Side-chain recognition of a DUF6894 protein by a nanobody

The target is a DUF6894 domain-containing protein from Microvirga, and the sequence used may be just one domain of it. The site combines helix, strand and loop residues.

Target sequence: MTTRYYFNLTNGDAFIQDENGIEASSIRAAVVSAMEAVEELRAQSPPNLGQWLGWRVEIVDALGQTVHIIPLDALSPH

Starting nanobody (VHH): DVQLVESGGGLVQPGGSLRLSCAASESIIRFSVMAWYRQGPGEQRELVAVIYRDGRRMYADSVKGRFTISRDNAKNMVYLLMSNLRPEDTAVYYCNRFLSEPWGQGTQVTVSS

Numbering is sequential along each chain and follows no antibody scheme. On the target, the helical part of the site comprises Ala37, Glu40, Leu41 and Gln44. Strands supply Phe7, Leu9 and Phe15 to Asp18, and loops add Glu19, Gln51, Trp52 and Trp55.

Every structure and effect described here is computed rather than measured. Each mutant carries one edit to the binder and is compared with the parent sequence, meaning the best design up to that point. The starting nanobody cannot be placed on the target with confidence.

1. When introduced into this binder, p.Arg53Ile is predicted to impair binding. A long, positively charged CDR2 side chain becomes a branched hydrocarbon. Neither version docks reliably, so no particular contact can be blamed.

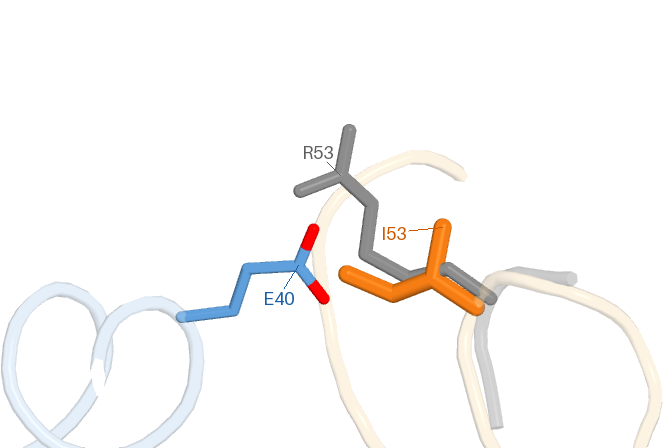
The p.Arg53Ile edit near target Glu40, with the old side chain in gray, the new one in orange and target residues in blue. Each close-up shows one of several predicted models, with close polar atoms joined by dashes; the discussion ignores those that don't recur across predictions.

2. According to the prediction, the p.Ser100Arg mutant binds worse than the parent sequence. The edit adds bulk and positive charge to CDR3. The pose remains uncertain, and it is unclear which property is unwelcome.

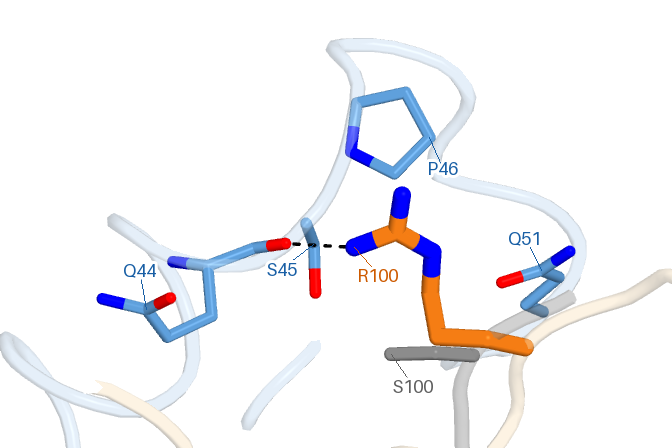
The p.Ser100Arg edit with target Gln44, Ser45, Pro46 and Gln51.

3. Carrying p.Arg56Asn, the modelled complex appears less stable. This CDR2 position loses its reach and its charge. A positive charge may be useful against so acidic a target, but there is no dependable structure to confirm it.

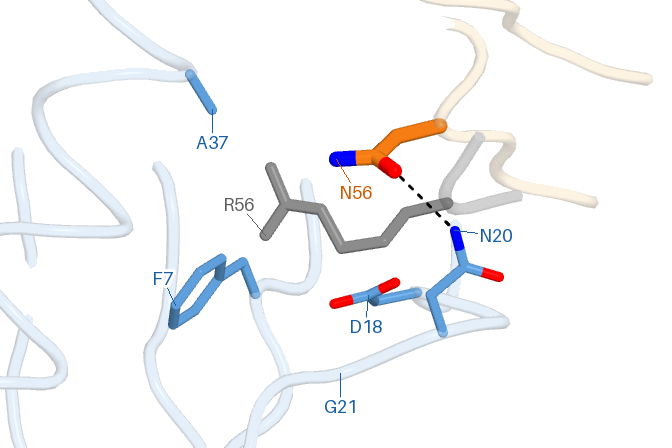
The p.Arg56Asn edit with target Phe7, Asp18, Asn20, Gly21 and Ala37.

4. In the presence of p.Met58Ile, predicted binding is diminished. The CDR2 side chain stays hydrophobic and similar in volume, but now branches next to the backbone. Shape could therefore matter, although neither binder has a settled position on the target.

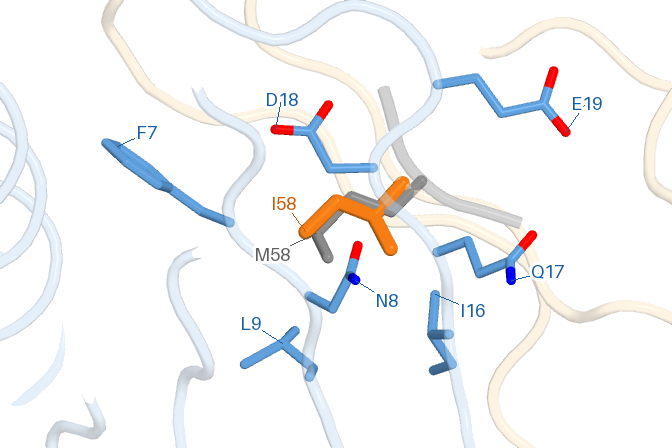
The p.Met58Ile edit with target Phe7 to Leu9 and Ile16 to Glu19.

5. Applied to the parent sequence, p.Arg53Asn is expected to disfavor binding, and the docking is still unreliable. A polar and a nonpolar replacement have now both fallen short here, suggesting that arginine's charge or length is valuable.

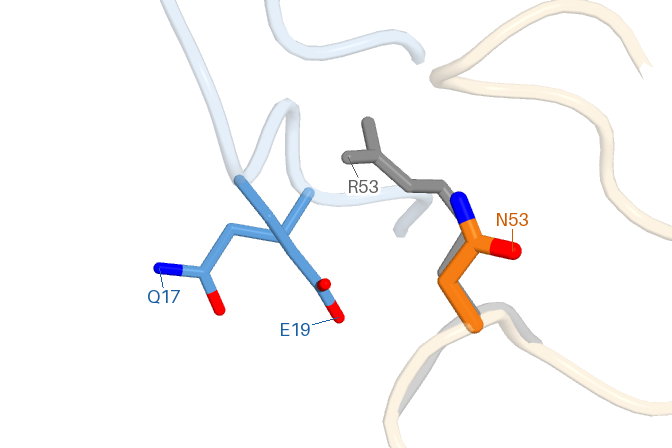
The p.Arg53Asn edit with target Gln17 and Glu19, the old binder superimposed on the new pose.

6. Introducing p.Arg97Asn is predicted to impair binding. Asparagine can still donate hydrogen bonds from this CDR3 position, but it is uncharged and much shorter. The models are too uncertain to show what is lost.

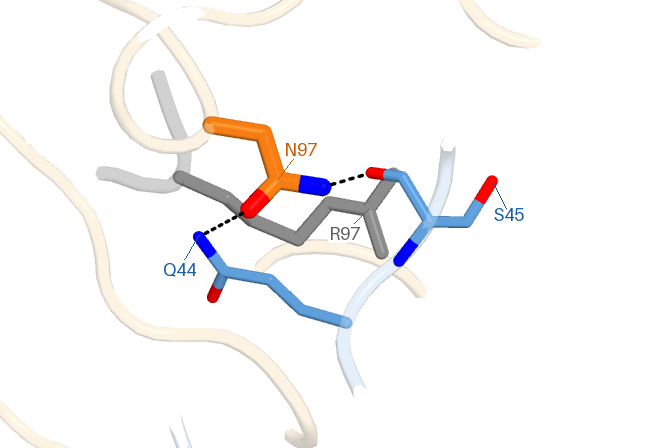
The p.Arg97Asn edit with target Gln44 and Ser45.

7. By the prediction, the p.Phe98Trp mutant binds worse than the parent sequence. The larger ring system may be harder to accommodate at this CDR3 position, though without a trustworthy pose that is conjecture.

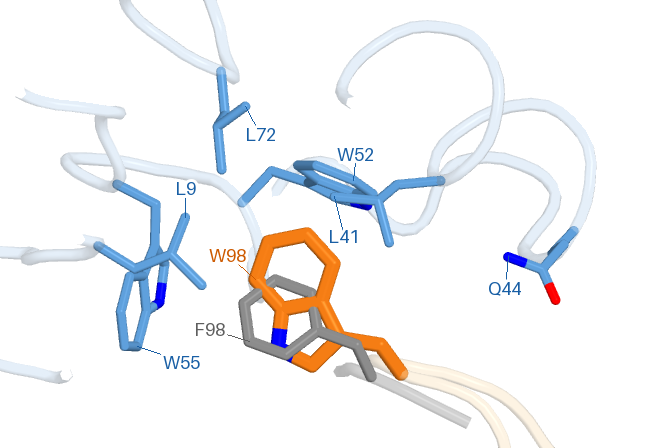
The p.Phe98Trp edit with target Leu9, Leu41, Gln44, Trp52, Trp55 and Leu72.

8. With p.Ser100Gly, the computed complex appears about as stable as that of the parent sequence. Its geometry is still unresolved, but the serine side chain seems to contribute little. The edit is not kept, and the starting nanobody remains the parent sequence.

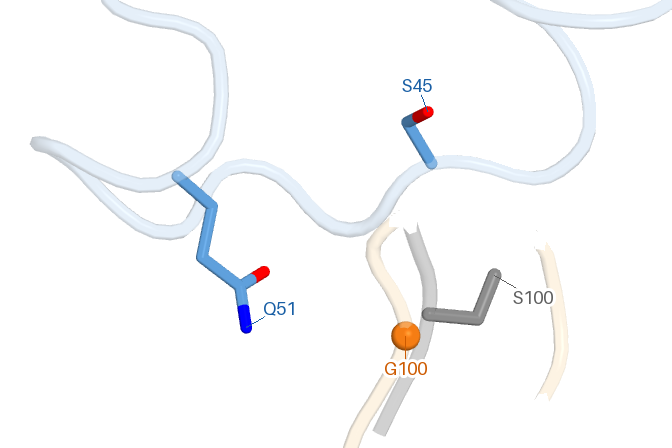
The p.Ser100Gly edit with target Ser45 and Gln51.

9. In the presence of p.Asp54Gly, predicted binding is enhanced. The binder now takes up a confident pose, in which Gly54 of CDR2 only grazes target Glu40. So faint a contact is unlikely to account for the gain. Removing aspartate may relieve repulsion from that glutamate, or glycine may let the loop turn more easily. This mutant becomes the parent sequence.

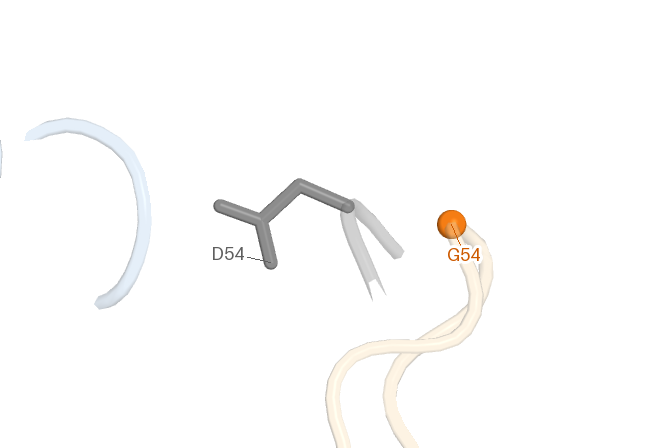
The p.Asp54Gly edit, with no target residue near enough to be drawn.

10. Applied to the new parent sequence, p.Arg53Ile is predicted to disfavor binding. Binder Arg53 lies against target Glu40, forms a salt bridge with it and also hydrogen-bonds to it through its own backbone. With isoleucine, the pose becomes uncertain again. Loss of the charge pair is a likely cause, and would also fit the earlier isoleucine and asparagine results.

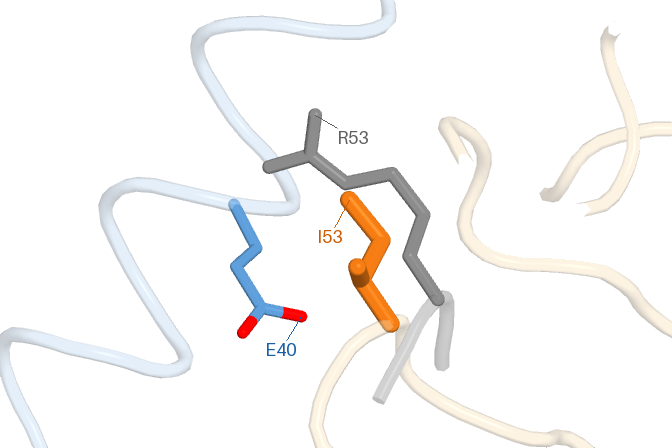
The p.Arg53Ile edit in the Gly54 background, with target Glu40.

11. When introduced into this binder, p.Ser100Asp is predicted to improve binding. Ser100 only brushes target Gln51, whereas Asp100 has no persistent partner on the target, and binder Glu101 loses its hydrogen bond to Gln51. These contacts do not explain the gain. An effect of charge on CDR3 itself would be consistent with arginine faring worse and glycine making no difference. The edit joins Gly54 in the parent sequence.

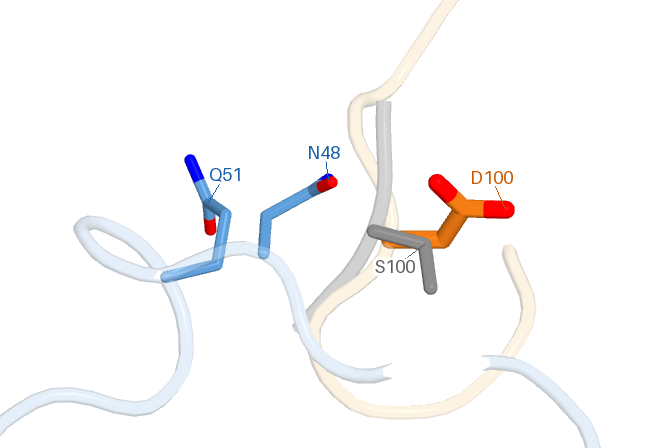
The p.Ser100Asp edit with target Asn48 and Gln51.

12. According to the prediction, the p.Arg97Tyr mutant binds far worse than the parent sequence. Binder Arg97 donates a hydrogen bond to the backbone of target Gln44, while tyrosine makes only glancing contact with that residue. Binder Val33 also loses its packing on Gln44, and Arg53 its backbone bond to Glu40. New hydrogen bonds from binder Arg57, Asp61 and Glu101 to target Asn20, Gln17 and Gln51, respectively, do not compensate. The rigid ring seems to loosen the hold on the helix.

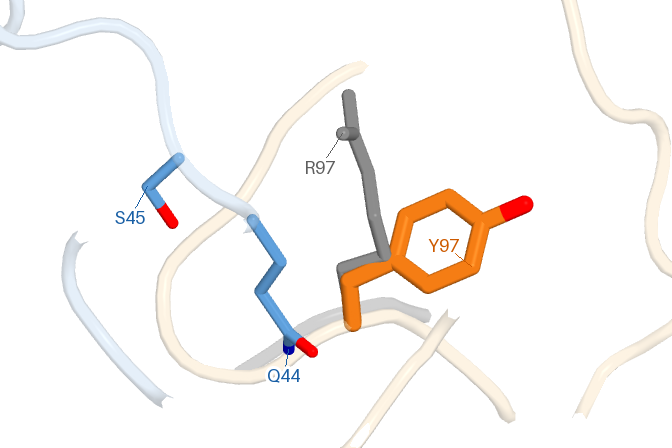
The p.Arg97Tyr edit with target Gln44 and Ser45.

13. Carrying p.Arg97Gln, the modelled complex appears less stable. Glutamine hardly meets target Gln44, and the bond to its backbone disappears, although binder Asp61 gains one to target Gln17. Like asparagine, glutamine offers a hydrogen-bond donor, so it probably lacks the necessary reach or charge.

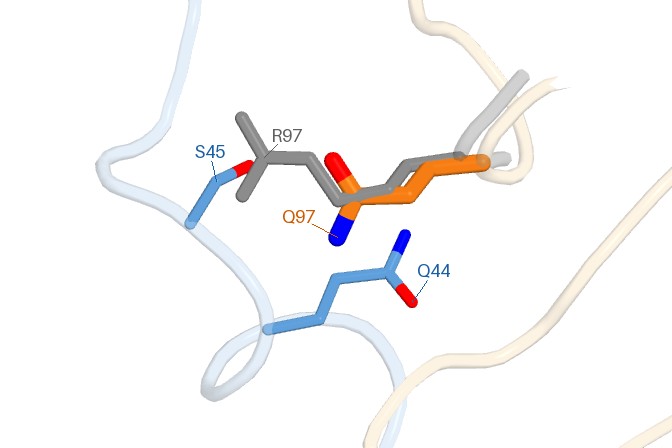
The p.Arg97Gln edit with target Gln44 and Ser45.

14. In the presence of p.Arg97Ile, predicted binding is greatly diminished. The isoleucine side chain cannot hydrogen-bond to the backbone of target Gln44, and the binder no longer docks reliably. Taken together, the replacements suggest that this position needs a long, flexible, positively charged donor.

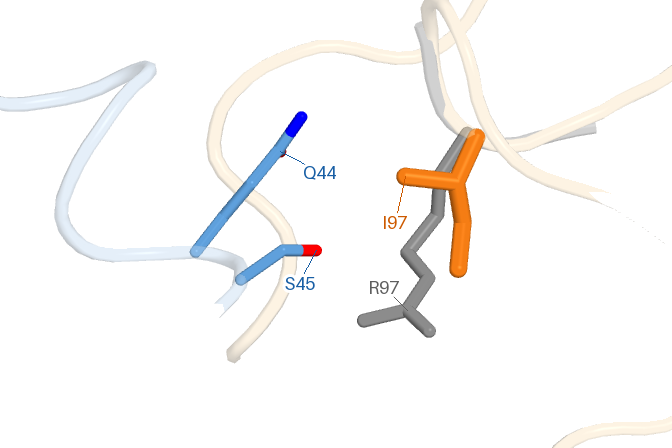
The p.Arg97Ile edit with target Gln44 and Ser45.

15. Applied to the parent sequence, p.Tyr52Thr is roughly binding-neutral in the prediction. The CDR2 tyrosine rests on Ala37, Glu40 and Leu41 of the target helix, whereas threonine keeps only a light touch on Glu40. Binder Val50 gains packing on target Ile16, and Met58 loses contact with target Asn8. Either the ring contributes less than its footprint implies or this adjustment offsets its loss. Tyr52 is retained.

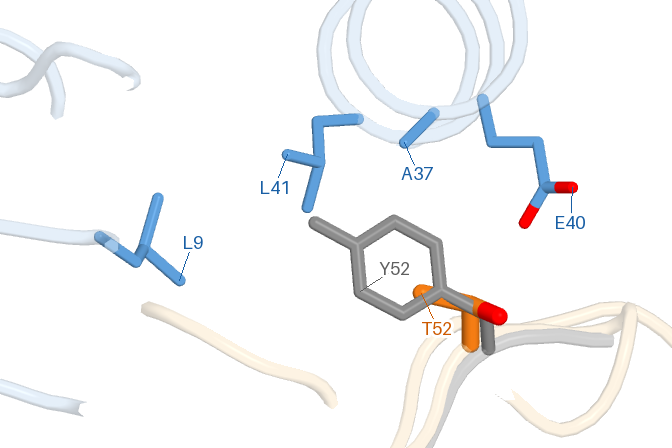
The p.Tyr52Thr edit with target Leu9, Ala37, Glu40 and Leu41.

16. Introducing p.Tyr59His is predicted to impair binding. Both residues pair backbone to backbone with target Gln17 and lie against Glu19, and histidine adds a hydrogen bond to Glu19. The contacts thus give no clear reason for the decline. Perhaps the larger tyrosine ring supports this part of CDR2 better, while an extra bond near solvent gains little.

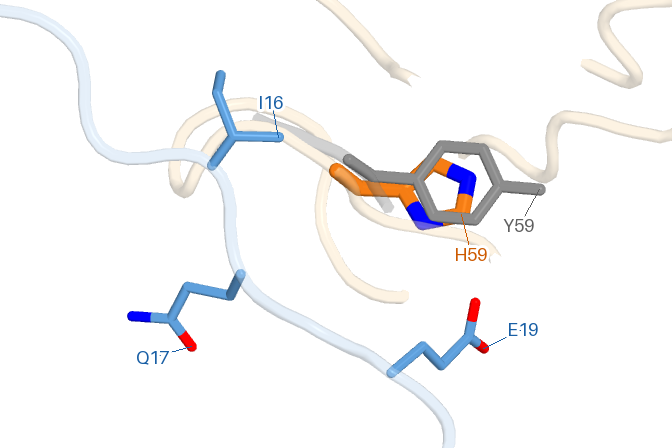
The p.Tyr59His edit with target Ile16, Gln17 and Glu19.

17. The p.Val33Asn mutant is computed to bind worse than the parent sequence. Val33, in CDR1, nestles against target Glu40, Leu41 and Gln44, and its backbone bonds to Gln44. Asparagine hydrogen-bonds to Gln44 and to the backbone of Glu40 and Leu41, but keeps packing only on Leu41. Binder Gly54 and Leu99 gain backbone bonds to target Glu40 and Trp52, while binder Phe98 exchanges target Trp55 for Leu72. The new bonds probably fail to repay the lost nonpolar fit and the cost of stripping water from an amide.

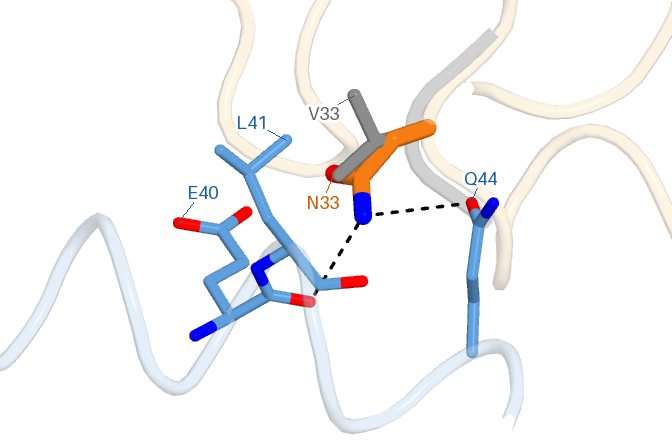
The p.Val33Asn edit with target Glu40, Leu41 and Gln44.

18. Carrying p.Met58Ala, the modelled complex appears far more stable. Methionine spreads across target Asn8, Leu9, Ile16, Gln17 and Asp18, whereas alanine touches only Ile16. Binder Val50 now packs on target Leu9, and Glu101 regains its bond to Gln51. Methionine's many contacts may reflect crowding, with a small residue allowing the surfaces to settle together. That reading also fits the lack of benefit from the similarly bulky isoleucine. The edit is kept.

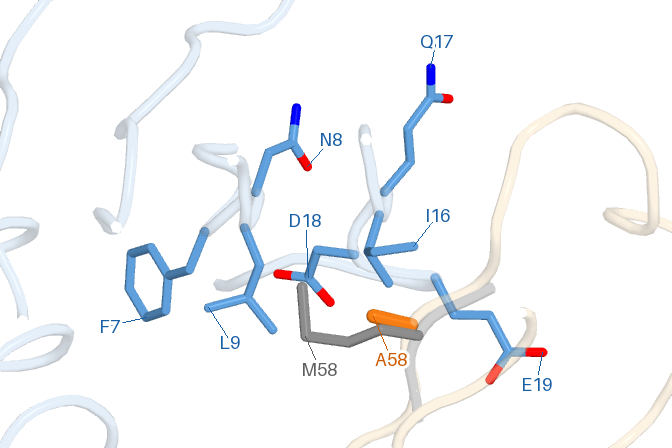
The p.Met58Ala edit with target Phe7 to Leu9 and Ile16 to Glu19.

The best design overall is p.Asp54Gly/p.Met58Ala/p.Ser100Asp. It has a confidently modelled interface and is predicted to bind far better than the starting nanobody.

Final sequence: DVQLVESGGGLVQPGGSLRLSCAASESIIRFSVMAWYRQGPGEQRELVAVIYRGGRRAYADSVKGRFTISRDNAKNMVYLLMSNLRPEDTAVYYCNRFLDEPWGQGTQVTVSS

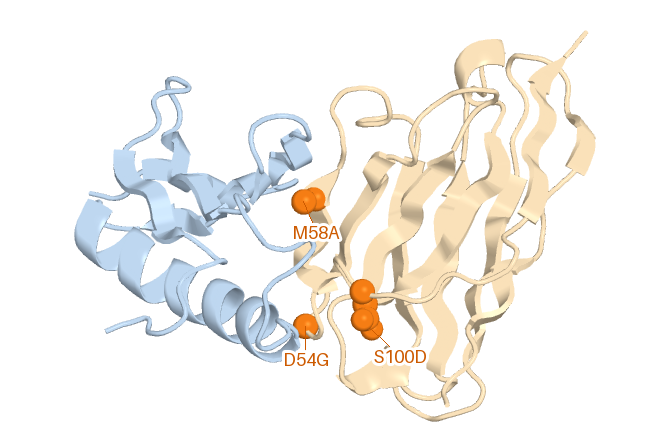
The final complex, with the target in pale blue, the binder in pale orange and the side chains that differ from the start as orange spheres.

Along the target helix, the predictions favor a compact nonpolar residue at binder position 33 and arginines at 53 and 97. In the final model these arginines lie against target Glu40 and Gln44, respectively, and every replacement tried for either does worse. Binder Tyr52 covers the helix too, but threonine serves about equally well.

Along the target strands and the adjoining loop, binder Tyr59 and Arg57 pair their backbones with target Gln17 and Glu19, and Arg57 adds a salt bridge to Glu19. The models favor tyrosine over histidine at 59 and, above all, a small side chain at 58, facing target Ile16. Binder Arg56 rests on target Phe7 and is preferred to asparagine.

The target's hydrophobic patch takes binder Phe98 against Leu9, Leu41, Trp52 and Trp55. Binder Leu99 covers both tryptophans, framework Leu47 meets Ile16 and Trp55, and Val50 meets Leu9, though these three go untested. At the margins, the predictions favor glycine at binder position 54 and aspartate at 100, neither of which makes substantial contact.

The predictions disfavor an acid at binder position 54, bulk at 58, asparagine at 33 and the loss of Arg53 or Arg97. On evidence from uncertain poses, they also disfavor tryptophan at 98 and arginine at 100. Added hydrogen bonds and broader contacts are poor guides on this target, where the largest predicted gain comes from shortening a side chain.